Designing a minibinder against the heme-degrading monooxygenase HmoA

The binder covers a helical surface of the bacterial heme-degrading monooxygenase HmoA, where small residues such as glycine and alanine lie among longer polar and charged side chains. It is a 65-residue minibinder that meets this surface with its first two helices.

Target sequence: MIHIWATVEIGDLEKFVGVFATAGARARRQHGSRSSRVFAVPGDPSQVRVLFEWDSREAFEGFLNDPEVRATMQSSGTVGRPDFLFLDALADLPG

Starting binder sequence: MTDNEYFDRLDRIIEEAGIEDPEKRRRKLMTLNMMEAEKYIKSGGNFSDEQKEEFLKEAKKFLEQ

This is the structural model for those sequences.
């Protein structure tokens, strides 16, 4: 299991979240996503951050290469290609 | 109806529509995705079982056109 920090530029925050939570969720579950947390950037409505948990890097790359996923991302109004930072968890702490 | 059951049923409806032309399929799915997203937003981000069933019926009808 891996974590991914995504930096995403979007044209419409409500549209992005609506698609991300429906068709996006369906596509991610088909490819081995375990969870997603979505963050707005205060003062910048064009910017979103997502913290993903995925089964593996291979599963995530398979997701990105799926033509139906590309159609879904196009529906969401995502601008260009998101930046992805692959992360390993070190600790889960109370504070 | 669980989220998994909803997603599975929607996948089946899309497969059964059998749209062979790739460009037509792409356009229809983009429209369907936006229909779904709009309903989800209006629900306040919380699809009830009733709303899931309603959308599945709408999706089937839309894809048969």
């Amino acid at each position: 299991m891996i974590h991914i920090w995504a930096t995403v530029e979007i044209g419409d925050l409500e549209k992005f979240v609506g698609v991300f939570a429906t068709a996006g969720a369906r596509a991610r579950r088909q490819h081995g996503s375990r969870s997603s947390r979505v963050f707005a950037v205060p003062g910048d409505p064009s910017q979103v951050r997502v913290l993903f948990e995925w089964d593996s890097r291979e599963a995530f790359e398979g997701f990105l290469n799926d033509p139906e996923v590309r159609a879904t991302m196009q529906s969401s109004g995502t601008v260009g290609r998101p930046d992805f930072l692959f992360l390993d968890a070190l600790a889960d702490l109370p504070g | 109806m669980t989220d998994n059951e909803y997603f599975d049923r929607l996948d089946r409806i899309i497969e059964e529509a059998g749209i062979e032309d790739p460009e037509k399929r792409r356009r229809k799915l983009m429209t369907l995705n936006m229909m779904e997203a709009e309903k989800y937003i209006k629900s306040g981000g919380n699809f009830s079982d009733e709303q899931k069933e309603e959308f599945l019926k709408e999706a089937k009808k839309f894809l048969e056109q």

All structures and effects on binding here are computed rather than measured, and reflect how a prediction judges each interface.

At the start, binder helix 1 lies against target A25, R26, R29 and Q30. Helix 2 runs along the target from E14 to A23 and also reaches E68 and S75. Each design is made from, and compared with, the parent sequence, meaning the best so far. Mutations always belong to the binder.

Problem: Binder E36, on helix 2, rests against target T22. What does reversing its charge with E36K do?

Solution: The predicted effect is strongly negative. The binder cannot be placed reliably, so the contacts of K36 are unknown. A positive charge may be unwelcome near target R26.

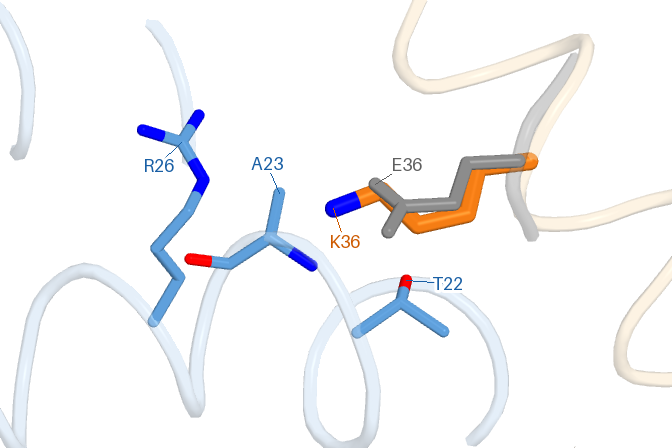
E36K is shown with target T22, A23 and R26, with the old side chain gray, the new one orange and the target's residues blue. Each close-up shows one of several predicted models, with close polar atoms joined by dashes; a bond that most other predictions lack is treated as absent in the text.

Problem: How does a design with M34K and I41K, both on helix 2, compare?

Solution: It underperforms in silico. In the parent sequence, M34 touches target S75 and I41 touches target E14 and G18. The variant has no dependable placement, and neither lysine can be singled out.

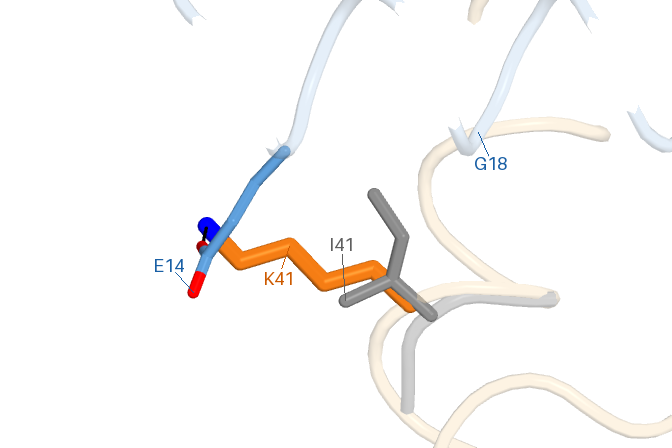
I41K is shown with target E14 and G18.

Problem: What follows from pairing R25V with N33R on helix 2?

Solution: The pair is expected to hurt badly. It replaces an arginine that forms a salt bridge with target E68 and an asparagine that sits against target A23. Crowding by the long R33 is plausible, but the modelled arrangement is too uncertain to show it.

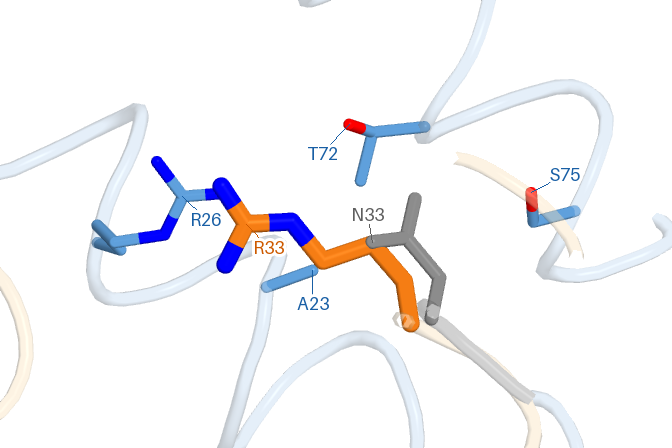
N33R is shown with target A23, R26, T72 and S75.

Problem: D11T on helix 1 and E36Q on helix 2 each neutralize an acid. What is the result?

Solution: The design falls far behind in silico. Binder D11 had a salt bridge to target R26 and a hydrogen bond to Q30, while binder E36 lay against target T22. No trustworthy new contacts emerge. Negative charge may matter beside the target's arginines, though the mutations are not separated.

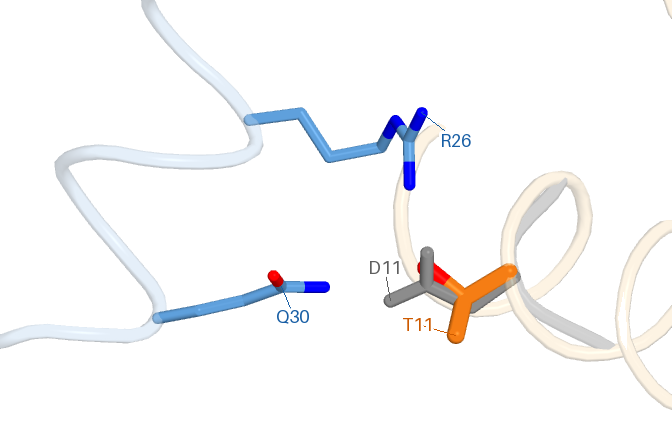
D11T is shown with target R26 and Q30.

Problem: What happens with L10N on helix 1 and I41M on helix 2?

Solution: The predicted effect is negative. N10 still touches target R26, M41 adds target V17 to E14 and G18, and the binder's own R26 reaches target A71. These contacts do not explain the decline.

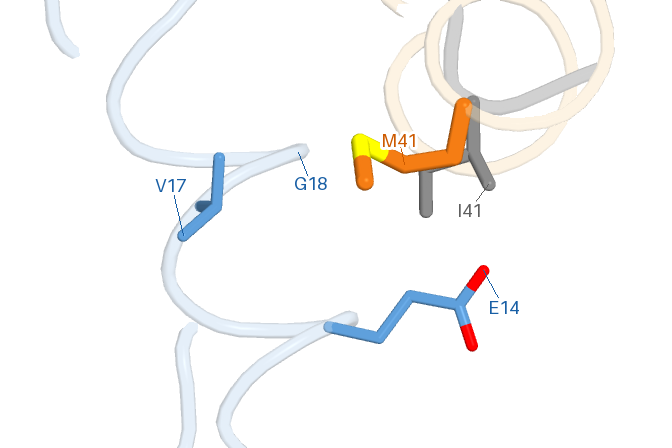
I41M is shown with target E14, V17 and G18.

Problem: How do M34E and I41L fare together on helix 2?

Solution: This design outperforms by a wide margin in silico and becomes the parent sequence. Position 34 leaves target S75 to form a salt bridge with target K15, while L41 keeps the contacts with target E14 and G18. Elsewhere, binder R26 and N33 gain hydrogen bonds to target Q74 and S75 respectively, and binder L29 meets target E68. The new charge pair is an appealing explanation, but leucine's shape may also contribute.

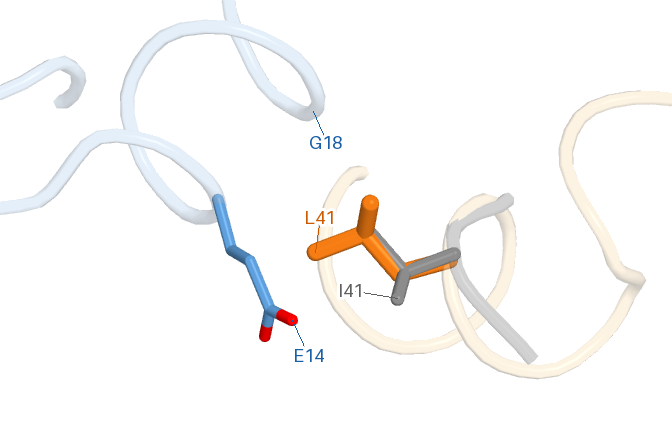
I41L is shown with target E14 and G18.

Problem: What does an aromatic ring near the start of helix 1, N4Y, do?

Solution: The predicted effect is neutral, and N4 stays. The asparagine only grazes target R29 in this parent sequence, whereas tyrosine lies against it and makes a backbone hydrogen bond. Binder F7 loses its contact with that arginine, perhaps cancelling the gain.

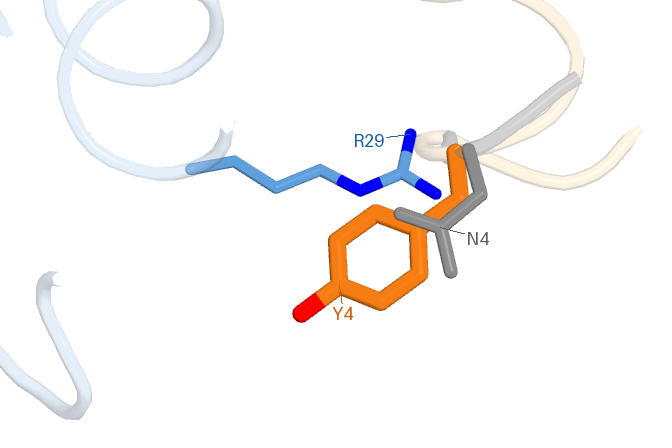
N4Y is shown with target R29.

Problem: F7L on helix 1 and A37V on helix 2 keep both positions hydrophobic. How does the design compare?

Solution: It underperforms severely in silico. L7 keeps target R26 and R29 but loses A25, and V37 still faces target G18 and V19. Binder R26, L29 and M30 lose contacts with target Q74, E68 and A71 respectively. Leucine may cover too little surface, or valine may push helix 2 outward.

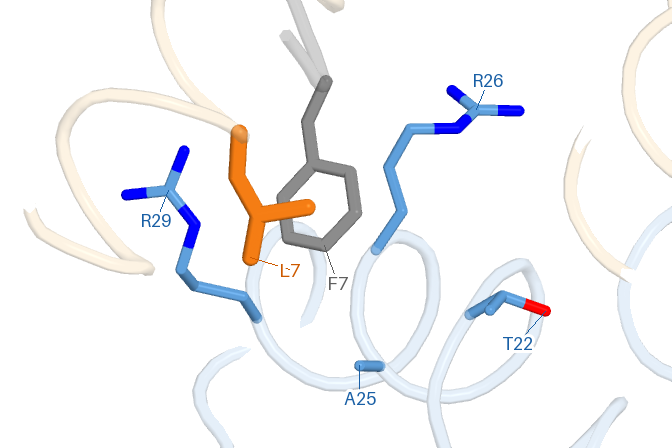
F7L is shown with target T22, A25, R26 and R29.

Problem: What comes of introducing aromatics with L10W on helix 1 and R25Y on helix 2?

Solution: They are expected to hurt greatly. Tryptophan touches target R26 as leucine did, but tyrosine only brushes target E68, where arginine made a salt bridge. Either the added bulk or the lost charge could be responsible.

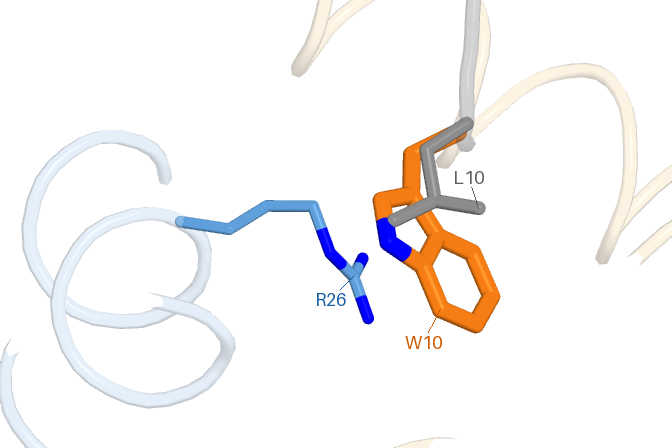
L10W is shown with target R26.

Problem: Binder M30, on helix 2, lies over target A71 and Q74. What is the effect of M30I?

Solution: The predicted effect is positive, and I30 is carried forward. Isoleucine keeps those contacts and adds a backbone hydrogen bond to target S75. Its branched, less flexible side chain may seat the helix more snugly.

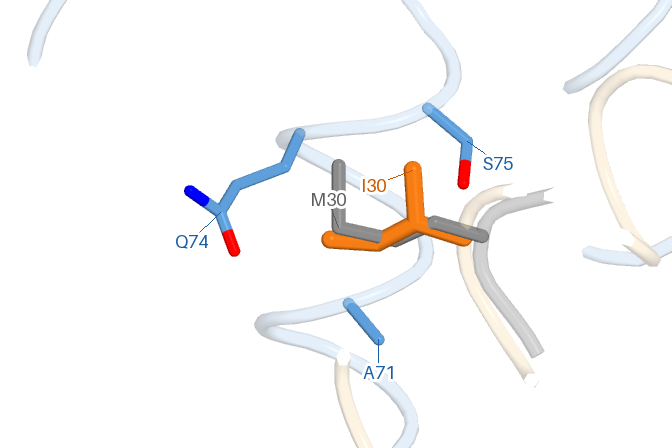
M30I is shown with target A71, Q74 and S75.

Problem: How does D11W on helix 1 fare alongside the reversion I30M?

Solution: The design underperforms heavily in silico. W11 touches target Q30 but gives up the hydrogen bond to it and the salt bridge to target R26. M30 loses the backbone bond to target S75. Binder N33 trades target S75 for R26 and T72, binder F7 gains target T22, and binder E34 no longer presses against target K15. The reversion undoes a predicted gain, and losing the acid probably adds to the cost.

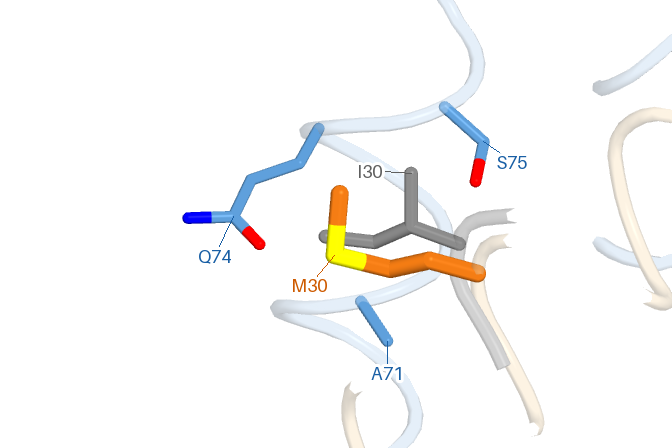
I30M is shown with target A71, Q74 and S75.

Problem: What happens when neighboring arginines on helix 2 change through R25K and R26H?

Solution: The pair is expected to help, and both enter the parent sequence. R25 has no stable target contact by this stage, and K25 only skims target E68. H26 keeps the hydrogen bond to target Q74 and also settles against R70 and A71. A compact ring may suit the area near target R70 better than another positive charge, although neither mutation is tested alone.

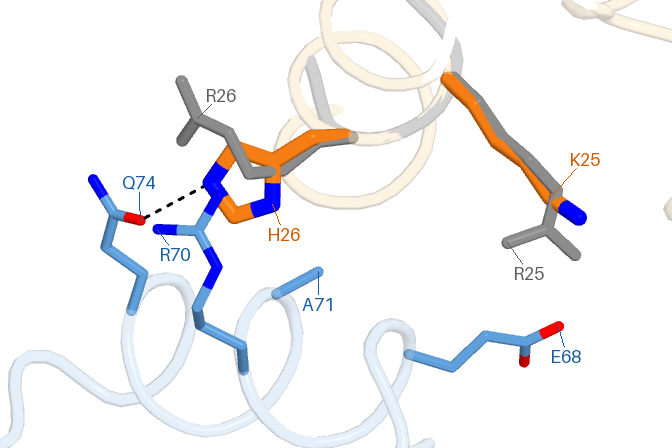
R26H and R25K are shown with target E68, R70, A71 and Q74.

Problem: What does N33H do in the middle of helix 2?

Solution: It underperforms in silico. Histidine keeps target A23 and reaches A71 and T72, but exchanges the hydrogen bond to S75 for one to T72. Binder K25 gains a salt bridge to target E68 without rescuing the design. The smaller asparagine and its link to target S75 seem to fit better.

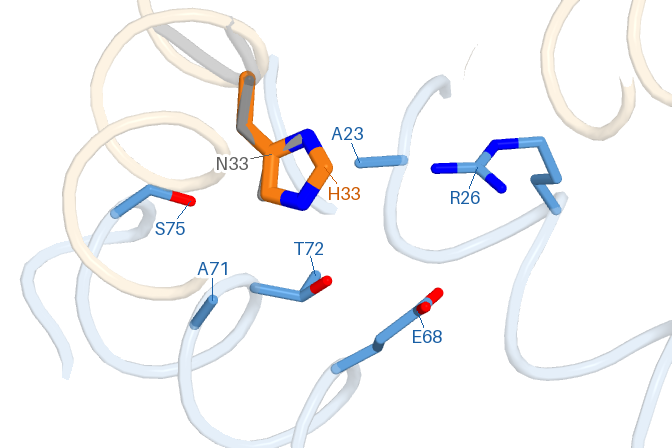
N33H is shown with target A23, R26, E68, A71, T72 and S75.

Problem: How does L29M, on helix 2, compare?

Solution: It comes out about level in silico, so L29 remains. Either side chain leans on target E68, which suggests some freedom of shape here. Binder D11 is no longer close to the like charge of that glutamate, with no evident benefit.

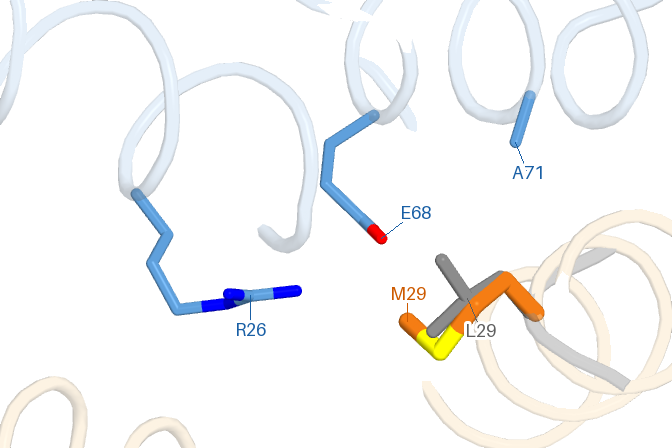
L29M is shown with target R26, E68 and A71.

Problem: What is the effect of making binder position 30 polar with I30N?

Solution: The predicted effect is negative. Asparagine keeps the backbone bond to target S75 and adds further hydrogen bonding to that residue, but leaves target A71 and Q74. Polar groups must shed water to bond, so the new bonds may not repay the lost nonpolar contact.

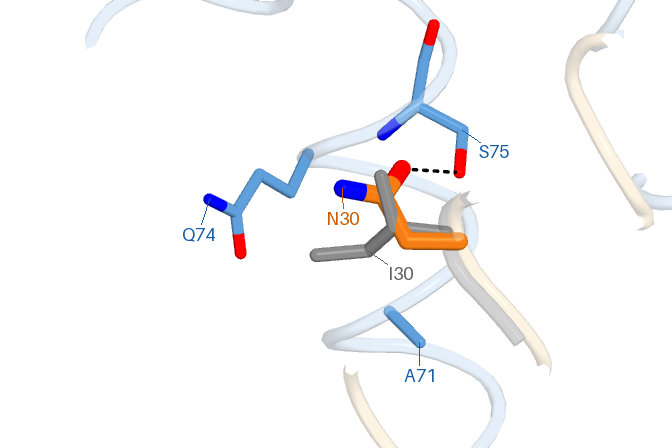
I30N is shown with target A71, Q74 and S75.

Problem: How do H26N and I30M perform together on helix 2?

Solution: They are expected to hurt. N26 preserves the hydrogen bond to target Q74 but loses the ring's contacts with R70 and A71. M30 still covers target A71 and Q74 without the backbone bond to S75. Both losses may contribute.

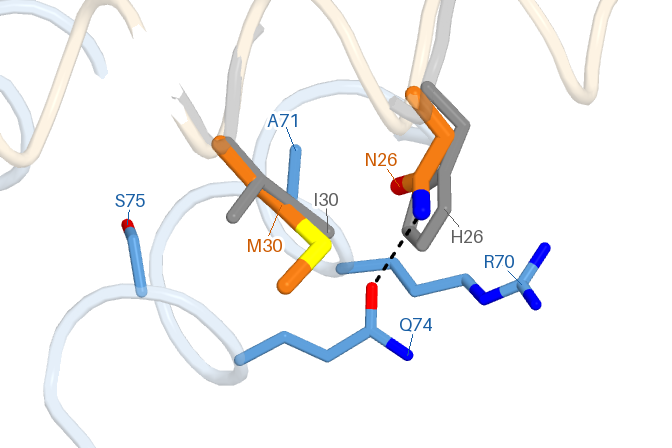
I30M and H26N are shown with target R70, A71, Q74 and S75.

Problem: What results from F7E on helix 1 with L41Y on helix 2?

Solution: The predicted effect is large and negative. E7 stays against target R26 and forms a salt bridge to R29, but leaves A25. Y41 hydrogen bonds to target E14 but leaves G18. Binder E36 gains a salt bridge to target R26, yet binder D8 loses its own to target R29, and binder L10 and D11 no longer nestle against target R26. New polar bonds appear to be poor substitutes for hydrophobic coverage at one or both sites.

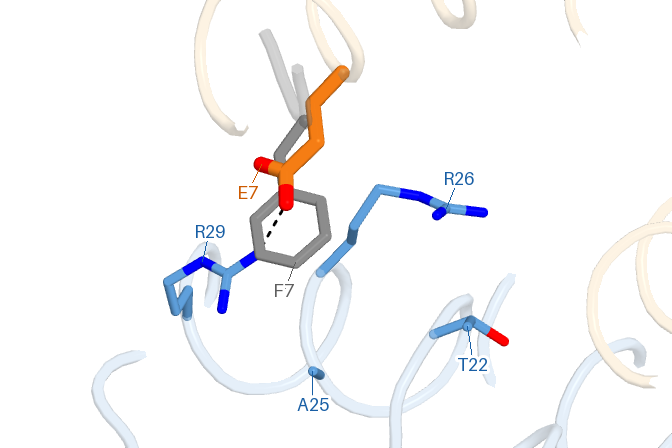
F7E is shown with target T22, A25, R26 and R29.

Problem: I30M and L41I restore starting residues on helix 2. How does this design fare?

Solution: It underperforms in silico. Both positions keep their target partners, including the backbone bond to S75, while binder E34 loses its close fit against target K15. The direct contacts do not explain the result, and side-chain shape may subtly shift the helix.

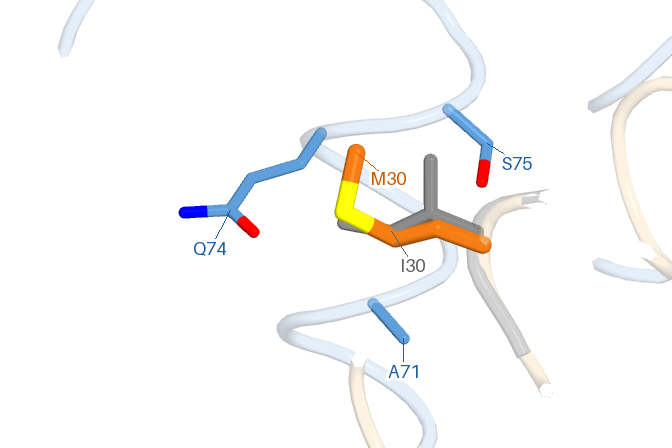
I30M is shown with target A71, Q74 and S75.

Problem: What does lengthening an acid on helix 1 with D11E do?

Solution: Little change is predicted, and D11 stays. Glutamate still touches target R26 and hydrogen bonds to Q30, while its salt bridge moves from target R26 to R29. It also avoids the like charge of target E68. Either acid seems able to serve this basic patch.

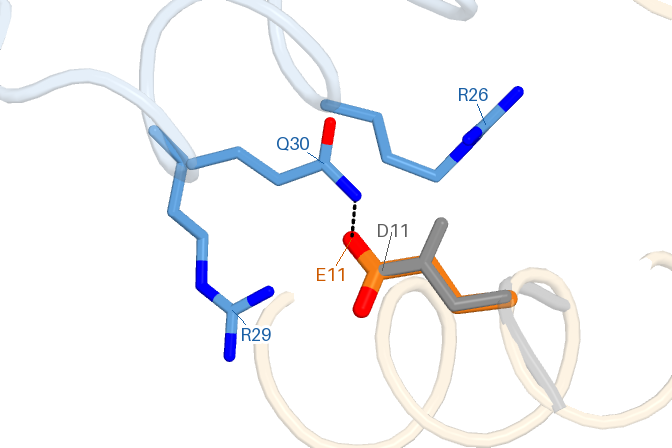
D11E is shown with target R26, R29 and Q30.

The best design overall carries R25K, R26H, M30I, M34E and I41L. It far outperforms the start in silico, and its interface is predicted with confidence.

Final binder sequence: MTDNEYFDRLDRIIEEAGIEDPEKKHRKLITLNEMEAEKYLKSGGNFSDEQKEEFLKEAKKFLEQ

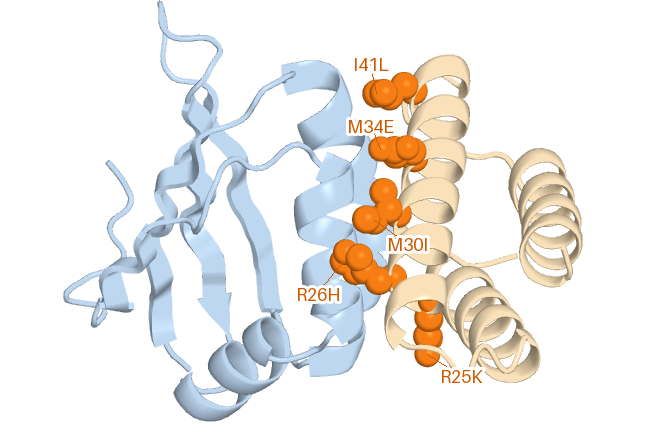
The whole final complex is shown with the target pale blue, the binder pale orange and the side chains that differ from the start as orange spheres.

On binder helix 1, the predictions favor hydrophobic side chains and acids together around target R26 and R29. Arginine offers both a charge and a broad surface to lie against. Binder F7 and L10 supply the nonpolar contact, while D8 and either acid at position 11 supply salt bridges. Position 4 accepts asparagine or tyrosine.

On helix 2, they favor H26 against target R70, A71 and Q74, a branched hydrophobic I30 over target A71 and Q74, and a small polar N33 bonded to target S75. Further along, they favor an acidic E34 beside target K15 and L41 against target E14 and G18. Support for binder H26 comes jointly with K25, and support for E34 jointly with L41. Binder E36, A37 and Y40 cover the target from G18 to T22, and position 29 accepts leucine or methionine.

The predictions disfavor lysine at binder position 36, histidine at 33, and asparagine or methionine at 30. With less certainty, because the mutations come in pairs, they also argue against replacing F7 or L10, removing the acid at 11, enlarging A37, or placing lysines at 34 and 41.